# Reworking a nanobody loop against the nucleotide exchange factor GrpE

The target is the nucleotide exchange factor GrpE from Sphingomonadaceae; the sequence modelled may be one domain of it.

Target sequence: MNHNDNPRKEYQTPANIVSDEKLDHETKMELLESWKADLQSMKDANAEGSEEDPDSAKREESLSDEMLLVNKAIETLQDKANN

Starting nanobody, numbered straight along the chain as shown: QVQLQESGGGLVQAGGSLRLSCAASGSTSSIKTMGWYRQAPGKEREFVAGINSDGITAYADSVKGRFTISRDNAKNTVYLQMNSLKPEDTAVYYCAVSRLFSRRVDIVFRYLRLYWGQGTQVTVSS

In silico complex, binder last:
Amino acid sequence: MNHNDNPRKEYQTPANIVSDEKLDHETKMELLESWKADLQSMKDANAEGSEEDPDSAKREESLSDEMLLVNKAIETLQDKANN
Amino acid sequence: QVQLQESGGGLVQAGGSLRLSCAASGSTSSIKTMGWYRQAPGKEREFVAGINSDGITAYADSVKGRFTISRDNAKNTVYLQMNSLKPEDTAVYYCAVSRLFSRRVDIVFRYLRLYWGQGTQVTVSS
């Protein structure tokens, strides 16, 4: 089994990956990049829905909010590496 | 590119022991985490045991106390000593490796990319 699970199942928020002292920097980045890729797939699938689903806009907003949290966590890690 | 070669599988009576080996070759200088999965017929592949480059281990609850994982970093080889084998241990056992490191070894196996071996059959008869 390659990578089938989304790290969101283990971590409630992307910030929890950043603060996890059991992970090295490279592993934190790979978890966040995996999370980001899964969210993009979900956003793409939601956008390709062939029906007018009133919940589609709500799902898009929720996925976009989560994506912002992932991107902020990535930025935080990159800032720590530069300091 | 990494190539993995498993060995040591076979047929054994319940209560017996087997030792599995997995030798990694090719681009092995970055392998940080090595371990084993198994898949019984009709079931999903499940984590068995893992070990990182610092020697920290993780085990599935079903094998704790019976199975021991170890590695030889110079040979890029991981071993699984399986004692007190039960019929429910019957499965194809797969070697898996990663360049990624965590002190929580199970995180690497659950959420991160792995390179897989071809598998070796273990059959435990009653």

Nothing here was measured in a laboratory: the structures are models, and each effect is called from a structure prediction model's own score for the interface.

## Round 1: R110K

For the R110K variant, the interface with the target is predicted to bind about as well as before. The starting design therefore remains the parent, the running best that each new mutation is made on. Position 110 lies in CDR3, the long loop that does most of the work in this binder. In the parent, Arg110 only grazes the target's Asp5, and the model does not settle on a placement for Lys110. Lysine keeps the positive charge, and there was little contact to lose, which probably accounts for the small effect.

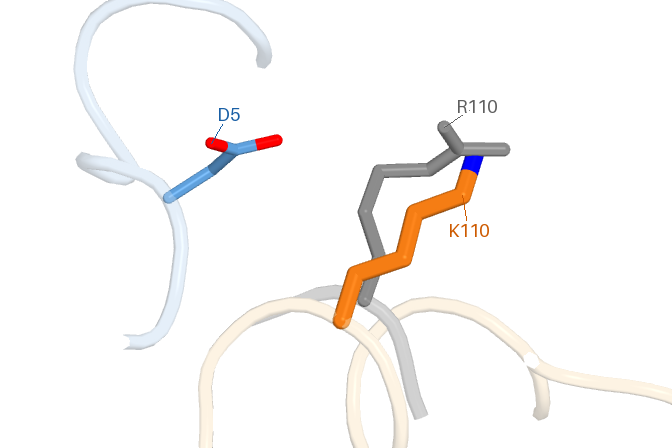
R110K in close-up, with the old side chain in gray, the new one in orange and the target's Asp5 in blue. Dashes in these pictures mark polar contacts in a single prediction; the text follows the consensus of the predictions, so the two can differ.

## Round 2: L100F and R103E

The L100F, R103E variant is a keeper; it is predicted to bind the target better, and both mutations pass into the new parent. In CDR3, Leu100 rests against the target's Glu26 and Glu30, and Phe100 covers those and Thr27 as well. Arg103 sits beside the target's Lys22, positive next to positive. Glu103 removes that clash of charge while keeping the backbone-to-backbone hydrogen bond with Lys22.

Other binder residues shift too. Lys32 in CDR1 now forms salt bridges with the target's Asp24 and Glu26, and Arg110 forms one with Glu10, while Ile107 loses its contact with Leu31. Relief of the repulsion at Lys22 is a likely contributor, but the mutations came together, so neither can claim the gain.

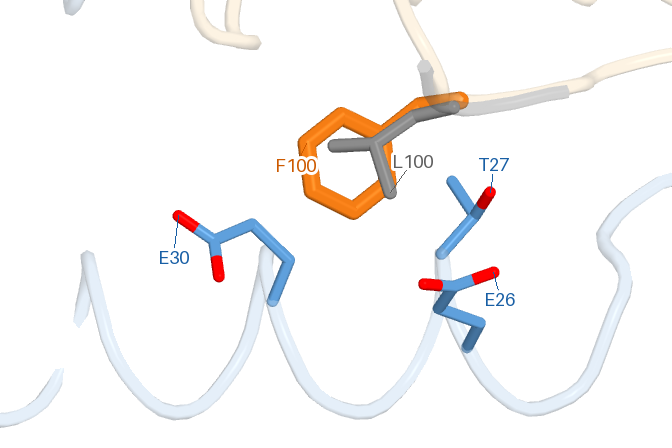
L100F in close-up, with the target's Glu26, Thr27 and Glu30.

## Round 3: R99K and E103F

After R99K and E103F, the binder is predicted to show a large loss in affinity relative to the parent, and both are dropped. In the parent, Arg99 makes a salt bridge with the target's Glu26, and Glu103 lies against Lys22, held there by the backbone hydrogen bond. In the variant, neither new side chain has a placement the model trusts. Lys99 keeps its positive charge, whereas Phe103 gives up the negative charge that suited Lys22. That makes position 103 the likelier source of trouble, though the pair was never separated.

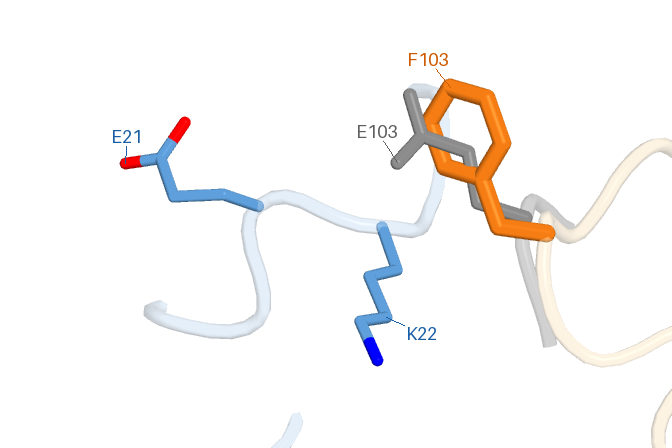
E103F in close-up, with the target's Glu21 and Lys22.

## Round 4: F100L

Binding with F100L is predicted to worsen, so Phe100 stays. This mutation returns position 100 to its original leucine while leaving Glu103 in place, so it tests the phenylalanine alone. Leu100 still lies against the target's Glu26, Thr27 and Glu30, just as Phe100 does. The differences are elsewhere: the binder's Lys32 loses its salt bridge with Glu26, and Arg110 loses its own with Glu10. Arg99 picks up a salt bridge with Glu30, and Ile107 regains Leu31. The lost charge pairs may outweigh what is gained, but the contacts at position 100 itself do not explain the drop.

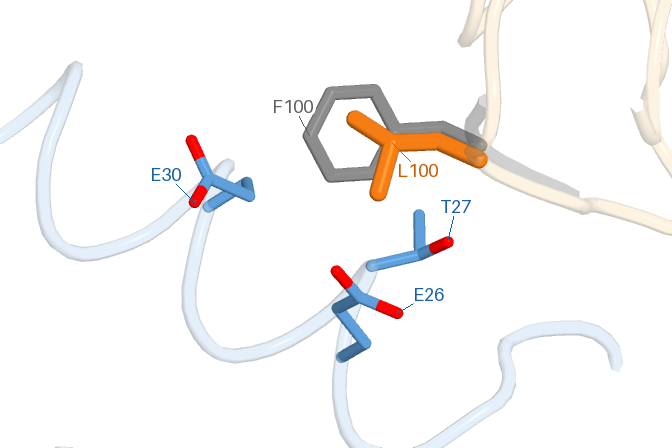
F100L in close-up, with the target's Glu26, Thr27 and Glu30.

## Round 5: Y111R and R113N

With Y111R and R113N, binding is predicted to weaken severely, and neither mutation is kept. Tyr111, near the end of CDR3, is a broad contact in the parent. It lies over the target's Asp5, Asn6, Pro7, Glu10 and Leu31 and also hydrogen-bonds to Glu10. Arg113 merely brushes Asn4. The model places neither replacement with confidence. Arginine could in principle pair with the acids here, but its charge is a poor match for Pro7 and Leu31, which may be why the site is lost. The R113N change clouds that reading.

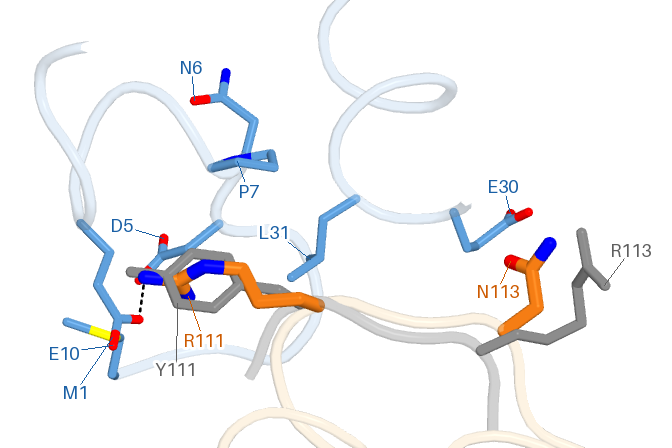
Y111R and R113N in close-up, with the target's Met1, Asp5, Asn6, Pro7, Glu10, Glu30 and Leu31.

## Round 6: R104Y and I107D

Following R104Y and I107D, the binder–target complex shows badly impaired binding in the prediction, and the parent is unchanged. Both residues are in CDR3 and both face the target's Glu10. Arg104 forms a salt bridge with it and also lies along Lys22, while Ile107 rests against it. In the variant, neither Tyr104 nor Asp107 has a reliable placement. Asp107 would bring a negative charge towards the negative Glu10, a plausible source of repulsion. Since Tyr104 arrived at the same time, the damage cannot be assigned to either one.

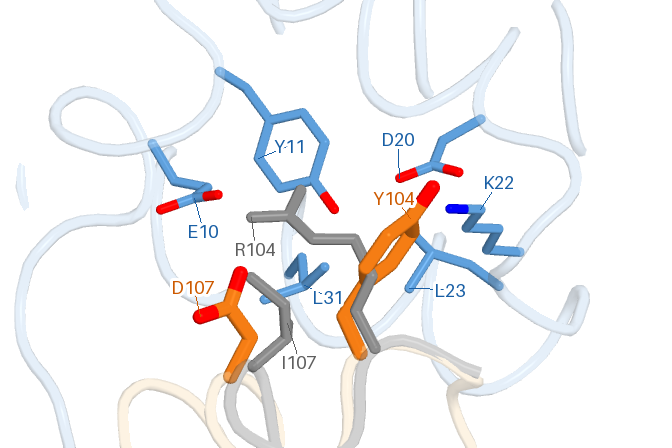
R104Y and I107D in close-up, the variant laid onto the earlier design's pose, with the target's Glu10, Tyr11, Asp20, Lys22, Leu23 and Leu31.

## Round 7: S102H

For the S102H variant, the interface with the target is predicted to bind far worse, and Ser102 is retained. This small CDR3 residue has only light contact with the target's Lys22 and Leu23. It sits, however, between Phe101 and Glu103, which both engage the target through their backbones. His102 has no placement the model trusts. Histidine is much bulkier than serine, and the likeliest reading is that there is no room for it so close to the target.

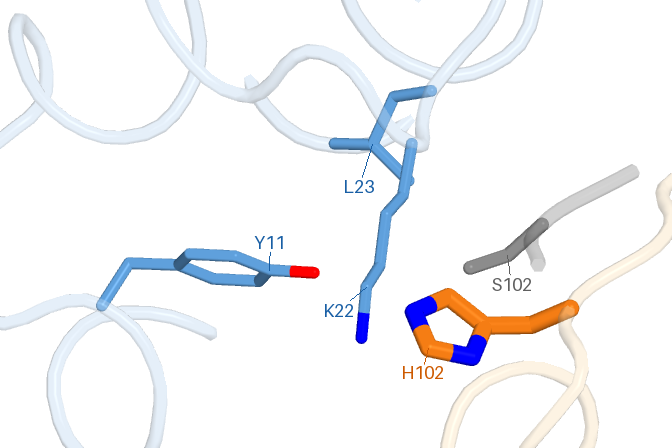
S102H in close-up, with the target's Tyr11, Lys22 and Leu23.

## Round 8: F101L and R113H

The F101L, R113H variant is a drop; it is predicted to bind the target far worse, and the parent carries on without either mutation. Phe101, in CDR3, gives a hydrogen bond from its backbone to the target's Thr27, and Arg113 again does little more than touch Asn4. Neither Leu101 nor His113 is placed with confidence. Leucine is smaller than phenylalanine and not aromatic, so it may hold this stretch of loop less well. That is tentative: a backbone hydrogen bond does not directly need the phenylalanine ring, and the mutations were not tried apart.

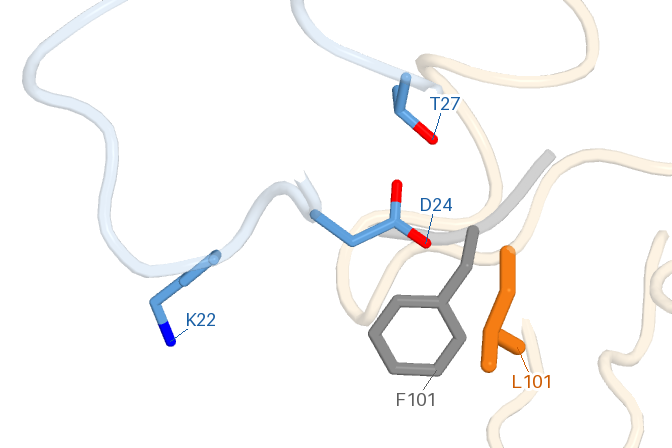
F101L in close-up, with the target's Lys22, Asp24 and Thr27.

## Round 9: S102N

After S102N, the binder is predicted to show a large loss in affinity relative to the parent, so serine stays at 102. The starting point is the same light touch on the target's Lys22 and Leu23, and Asn102, like His102, ends without a trusted placement. Asparagine is smaller than histidine but still larger than serine. Both results fit the inference that the space here is tight.

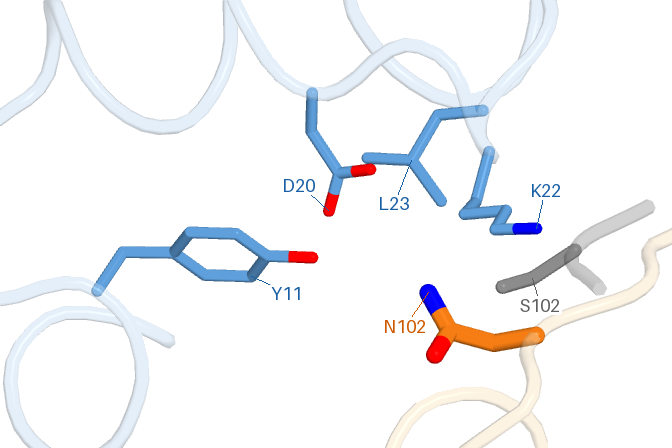
S102N in close-up, with the target's Tyr11, Asp20, Lys22 and Leu23.

## Round 10: L114G

Binding with L114G is predicted to worsen, and Leu114 is kept. This residue is at the far end of CDR3 and has no lasting contact with the target, before or after the mutation. The visible change is at a neighbor: the binder's Arg110 loses its salt bridge with the target's Glu10. Glycine has no side chain, so the loop may lose internal support that helps to hold Arg110 in place. That would make the effect indirect.

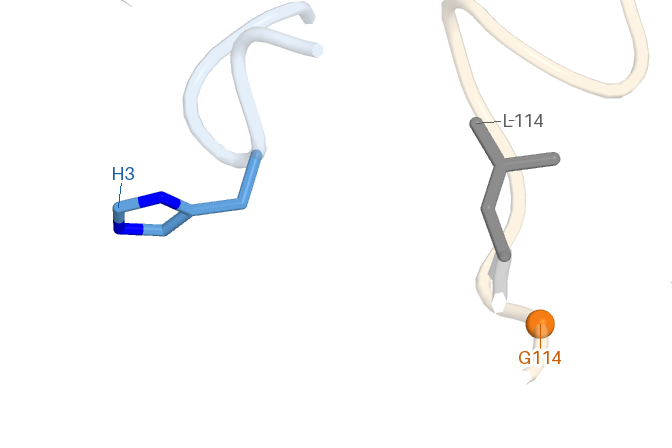
L114G in close-up, with the target's His3.

## Round 11: S53R

With S53R, predicted binding holds steady, and the mutation is not carried forward. Position 53 is in CDR2, and neither Ser53 nor Arg53 has a lasting contact with the target. The model does show the binder's Arg104 gaining a hydrogen bond to Tyr11 and a salt bridge with Asp20, yet the overall prediction barely moves. An added positive charge probably does little here because it is too far from the target's acids.

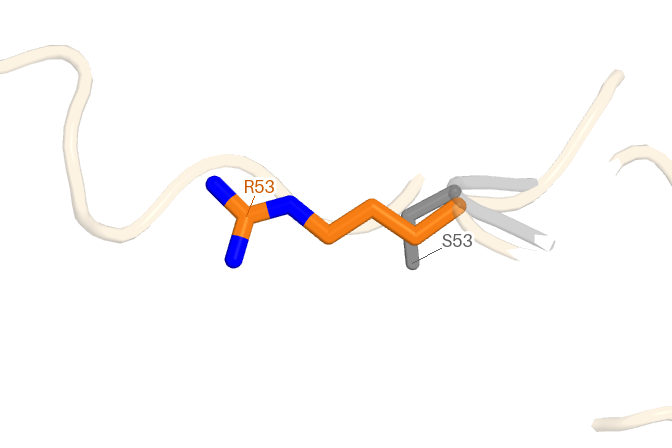
S53R in close-up, with no target residue close enough to be drawn.

## Round 12: R104D

Following R104D, the binder–target complex shows improved binding in the prediction, and Asp104 joins the parent. The local contacts would suggest the opposite. Arg104 has a salt bridge with the target's Glu10 and lies along Lys22, whereas Asp104 puts a negative charge near the negative Glu10.

The gains appear further along CDR3, where the backbone of Tyr111 now hydrogen-bonds to Asn4 and Leu112 reaches Thr27. A better fit of that part of the loop may repay the lost salt bridge, but the contacts do not fully explain the result.

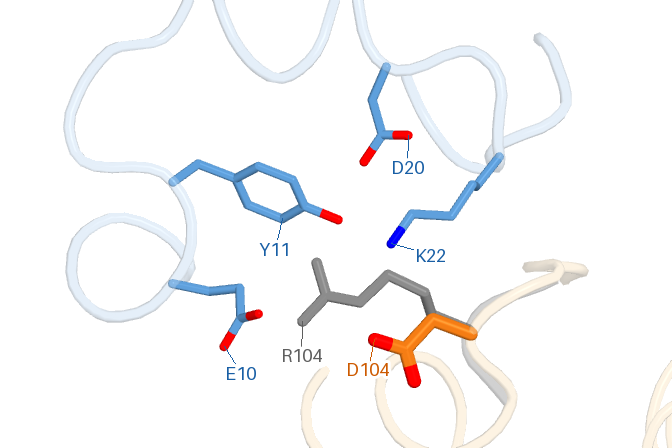
R104D in close-up, with the target's Glu10, Tyr11, Asp20 and Lys22.

## Round 13: D104L

For the D104L variant, the interface with the target is predicted to bind far worse, and Asp104 remains. Removing a negative charge from beside Glu10 might look helpful, yet the model finds no dependable placement for Leu104. The surroundings include the charged Glu10 and Lys22, so a nonpolar side chain is probably out of place. Charged residues, first arginine and then aspartate, have fared better here.

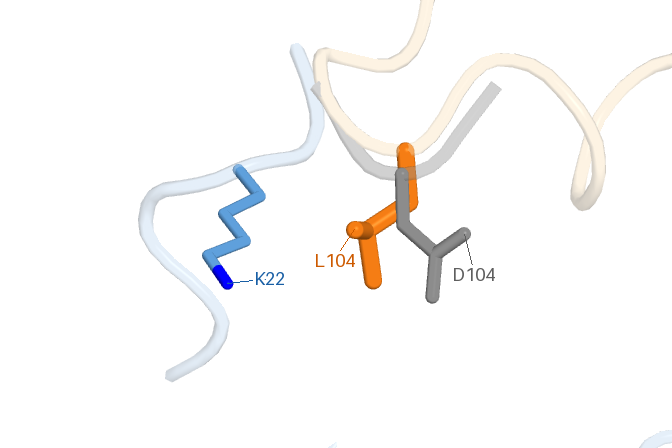
D104L in close-up, with the target's Lys22.

## Round 14: Y111L

The Y111L variant is a keeper; it is predicted to bind the target better, and Leu111 enters the parent. In the parent, Tyr111 covers the target's Asp5, Asn6, Pro7 and Glu10, with a hydrogen bond to Glu10 and another from its backbone to Asn4. Leu111 gives up those hydrogen bonds and the contact with Pro7, but it lies against Asp5, Asn6, Glu10 and Leu31. Alongside it, the binder's Arg110 gains a salt bridge with Asp5. Leucine's nonpolar side chain is a natural partner for Leu31, and that match, together with the new charge pair, may account for the gain.

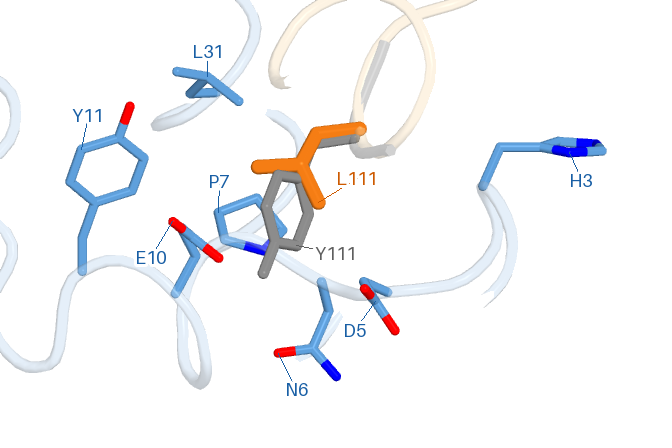
Y111L in close-up, with the target's His3, Asp5, Asn6, Pro7, Glu10, Tyr11 and Leu31.

## Round 15: R110L

After R110L, the binder is predicted to show a large loss in affinity relative to the parent, and Arg110 is kept. By this stage Arg110 forms salt bridges with the target's Asp5 and Glu10. Leu110 has only faint contact with His3, Asn4, Asp5 and Glu10. Leucine cannot pair with acids, so the missing positive charge is the likely cause. The earlier change to lysine, which kept the charge, cost nothing noticeable, although Arg110 was then doing much less.

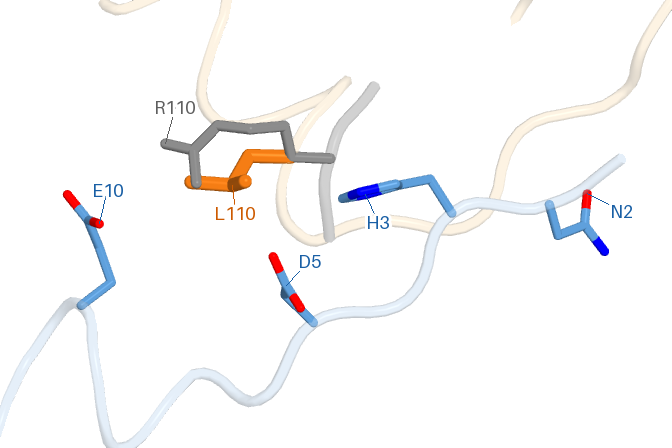
R110L in close-up, with the target's Asn2, His3, Asp5 and Glu10.

## Round 16: F100N

Binding with F100N is predicted to hold at about the parent's level, so Phe100 is left in place. Phe100 lies across the target's Glu26, Thr27 and Glu30. Asn100 keeps the contact with Thr27 and adds hydrogen bonds to Thr27 and Glu30, while the binder's Arg99 loses its salt bridge with Glu26. Polar bonds seem to stand in for the broad aromatic contact, with no net advantage either way.

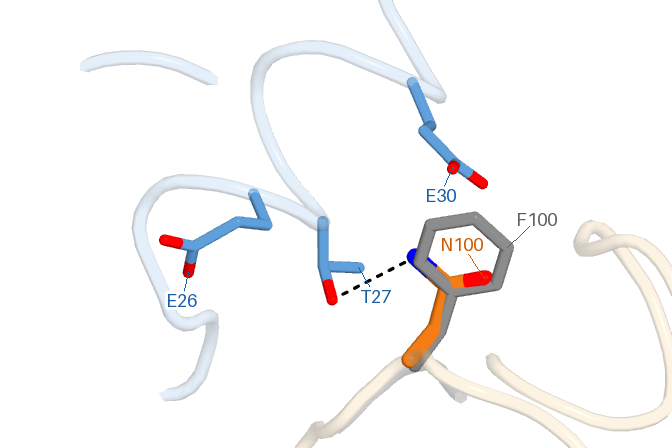
F100N in close-up, with the target's Glu26, Thr27 and Glu30.

## The final design

The best design overall is the parent that came out of the Y111L round. It carries L100F, R103E, R104D and Y111L, and is predicted to bind far better than the starting nanobody, with an interface modelled confidently.

Final nanobody: QVQLQESGGGLVQAGGSLRLSCAASGSTSSIKTMGWYRQAPGKEREFVAGINSDGITAYADSVKGRFTISRDNAKNTVYLQMNSLKPEDTAVYYCAVSRFFSEDVDIVFRLLRLYWGQGTQVTVSS

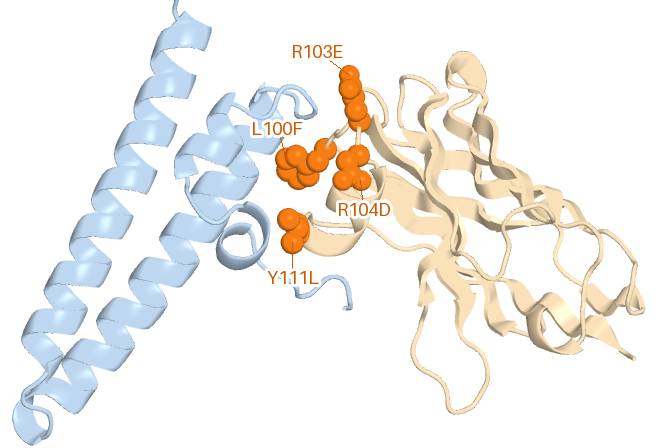
The whole final complex, with the target in pale blue, the binder in pale orange and the side chains that differ from the start as orange spheres.

## What this target wants from a binder

The predictions favor a CDR3 that answers a largely acidic surface with well-placed positive charge. Arg110 matters most clearly: it pairs with the target's Asp5 and Glu10, and replacing it with leucine is costly. Arg99 and Lys32 serve Glu26 in a similar way, with Lys32 also reaching Asp24, but neither was tested alone.

Lys22 is the exception on this surface. A negative side chain at 103 suits it better on simple charge grounds, though Glu103 arrived with Phe100, and its replacement by phenylalanine was tested only alongside R99K.

Position 111 favors a nonpolar side chain that can meet Leu31. Leucine is predicted to beat tyrosine there, while arginine fared badly in a paired change. At position 100, phenylalanine is favored over leucine, but asparagine does about as well, so an aromatic ring is not a strict need.

Position 104 favors aspartate over arginine for reasons the contacts leave partly open, and leucine is strongly disfavored. Position 102 should stay small, since both larger side chains tried there were predicted to be very harmful. Leu114 is worth keeping even though it does not touch the target. Phe101 and Ile107 are best left alone too, with less certainty, because each was changed only together with another residue.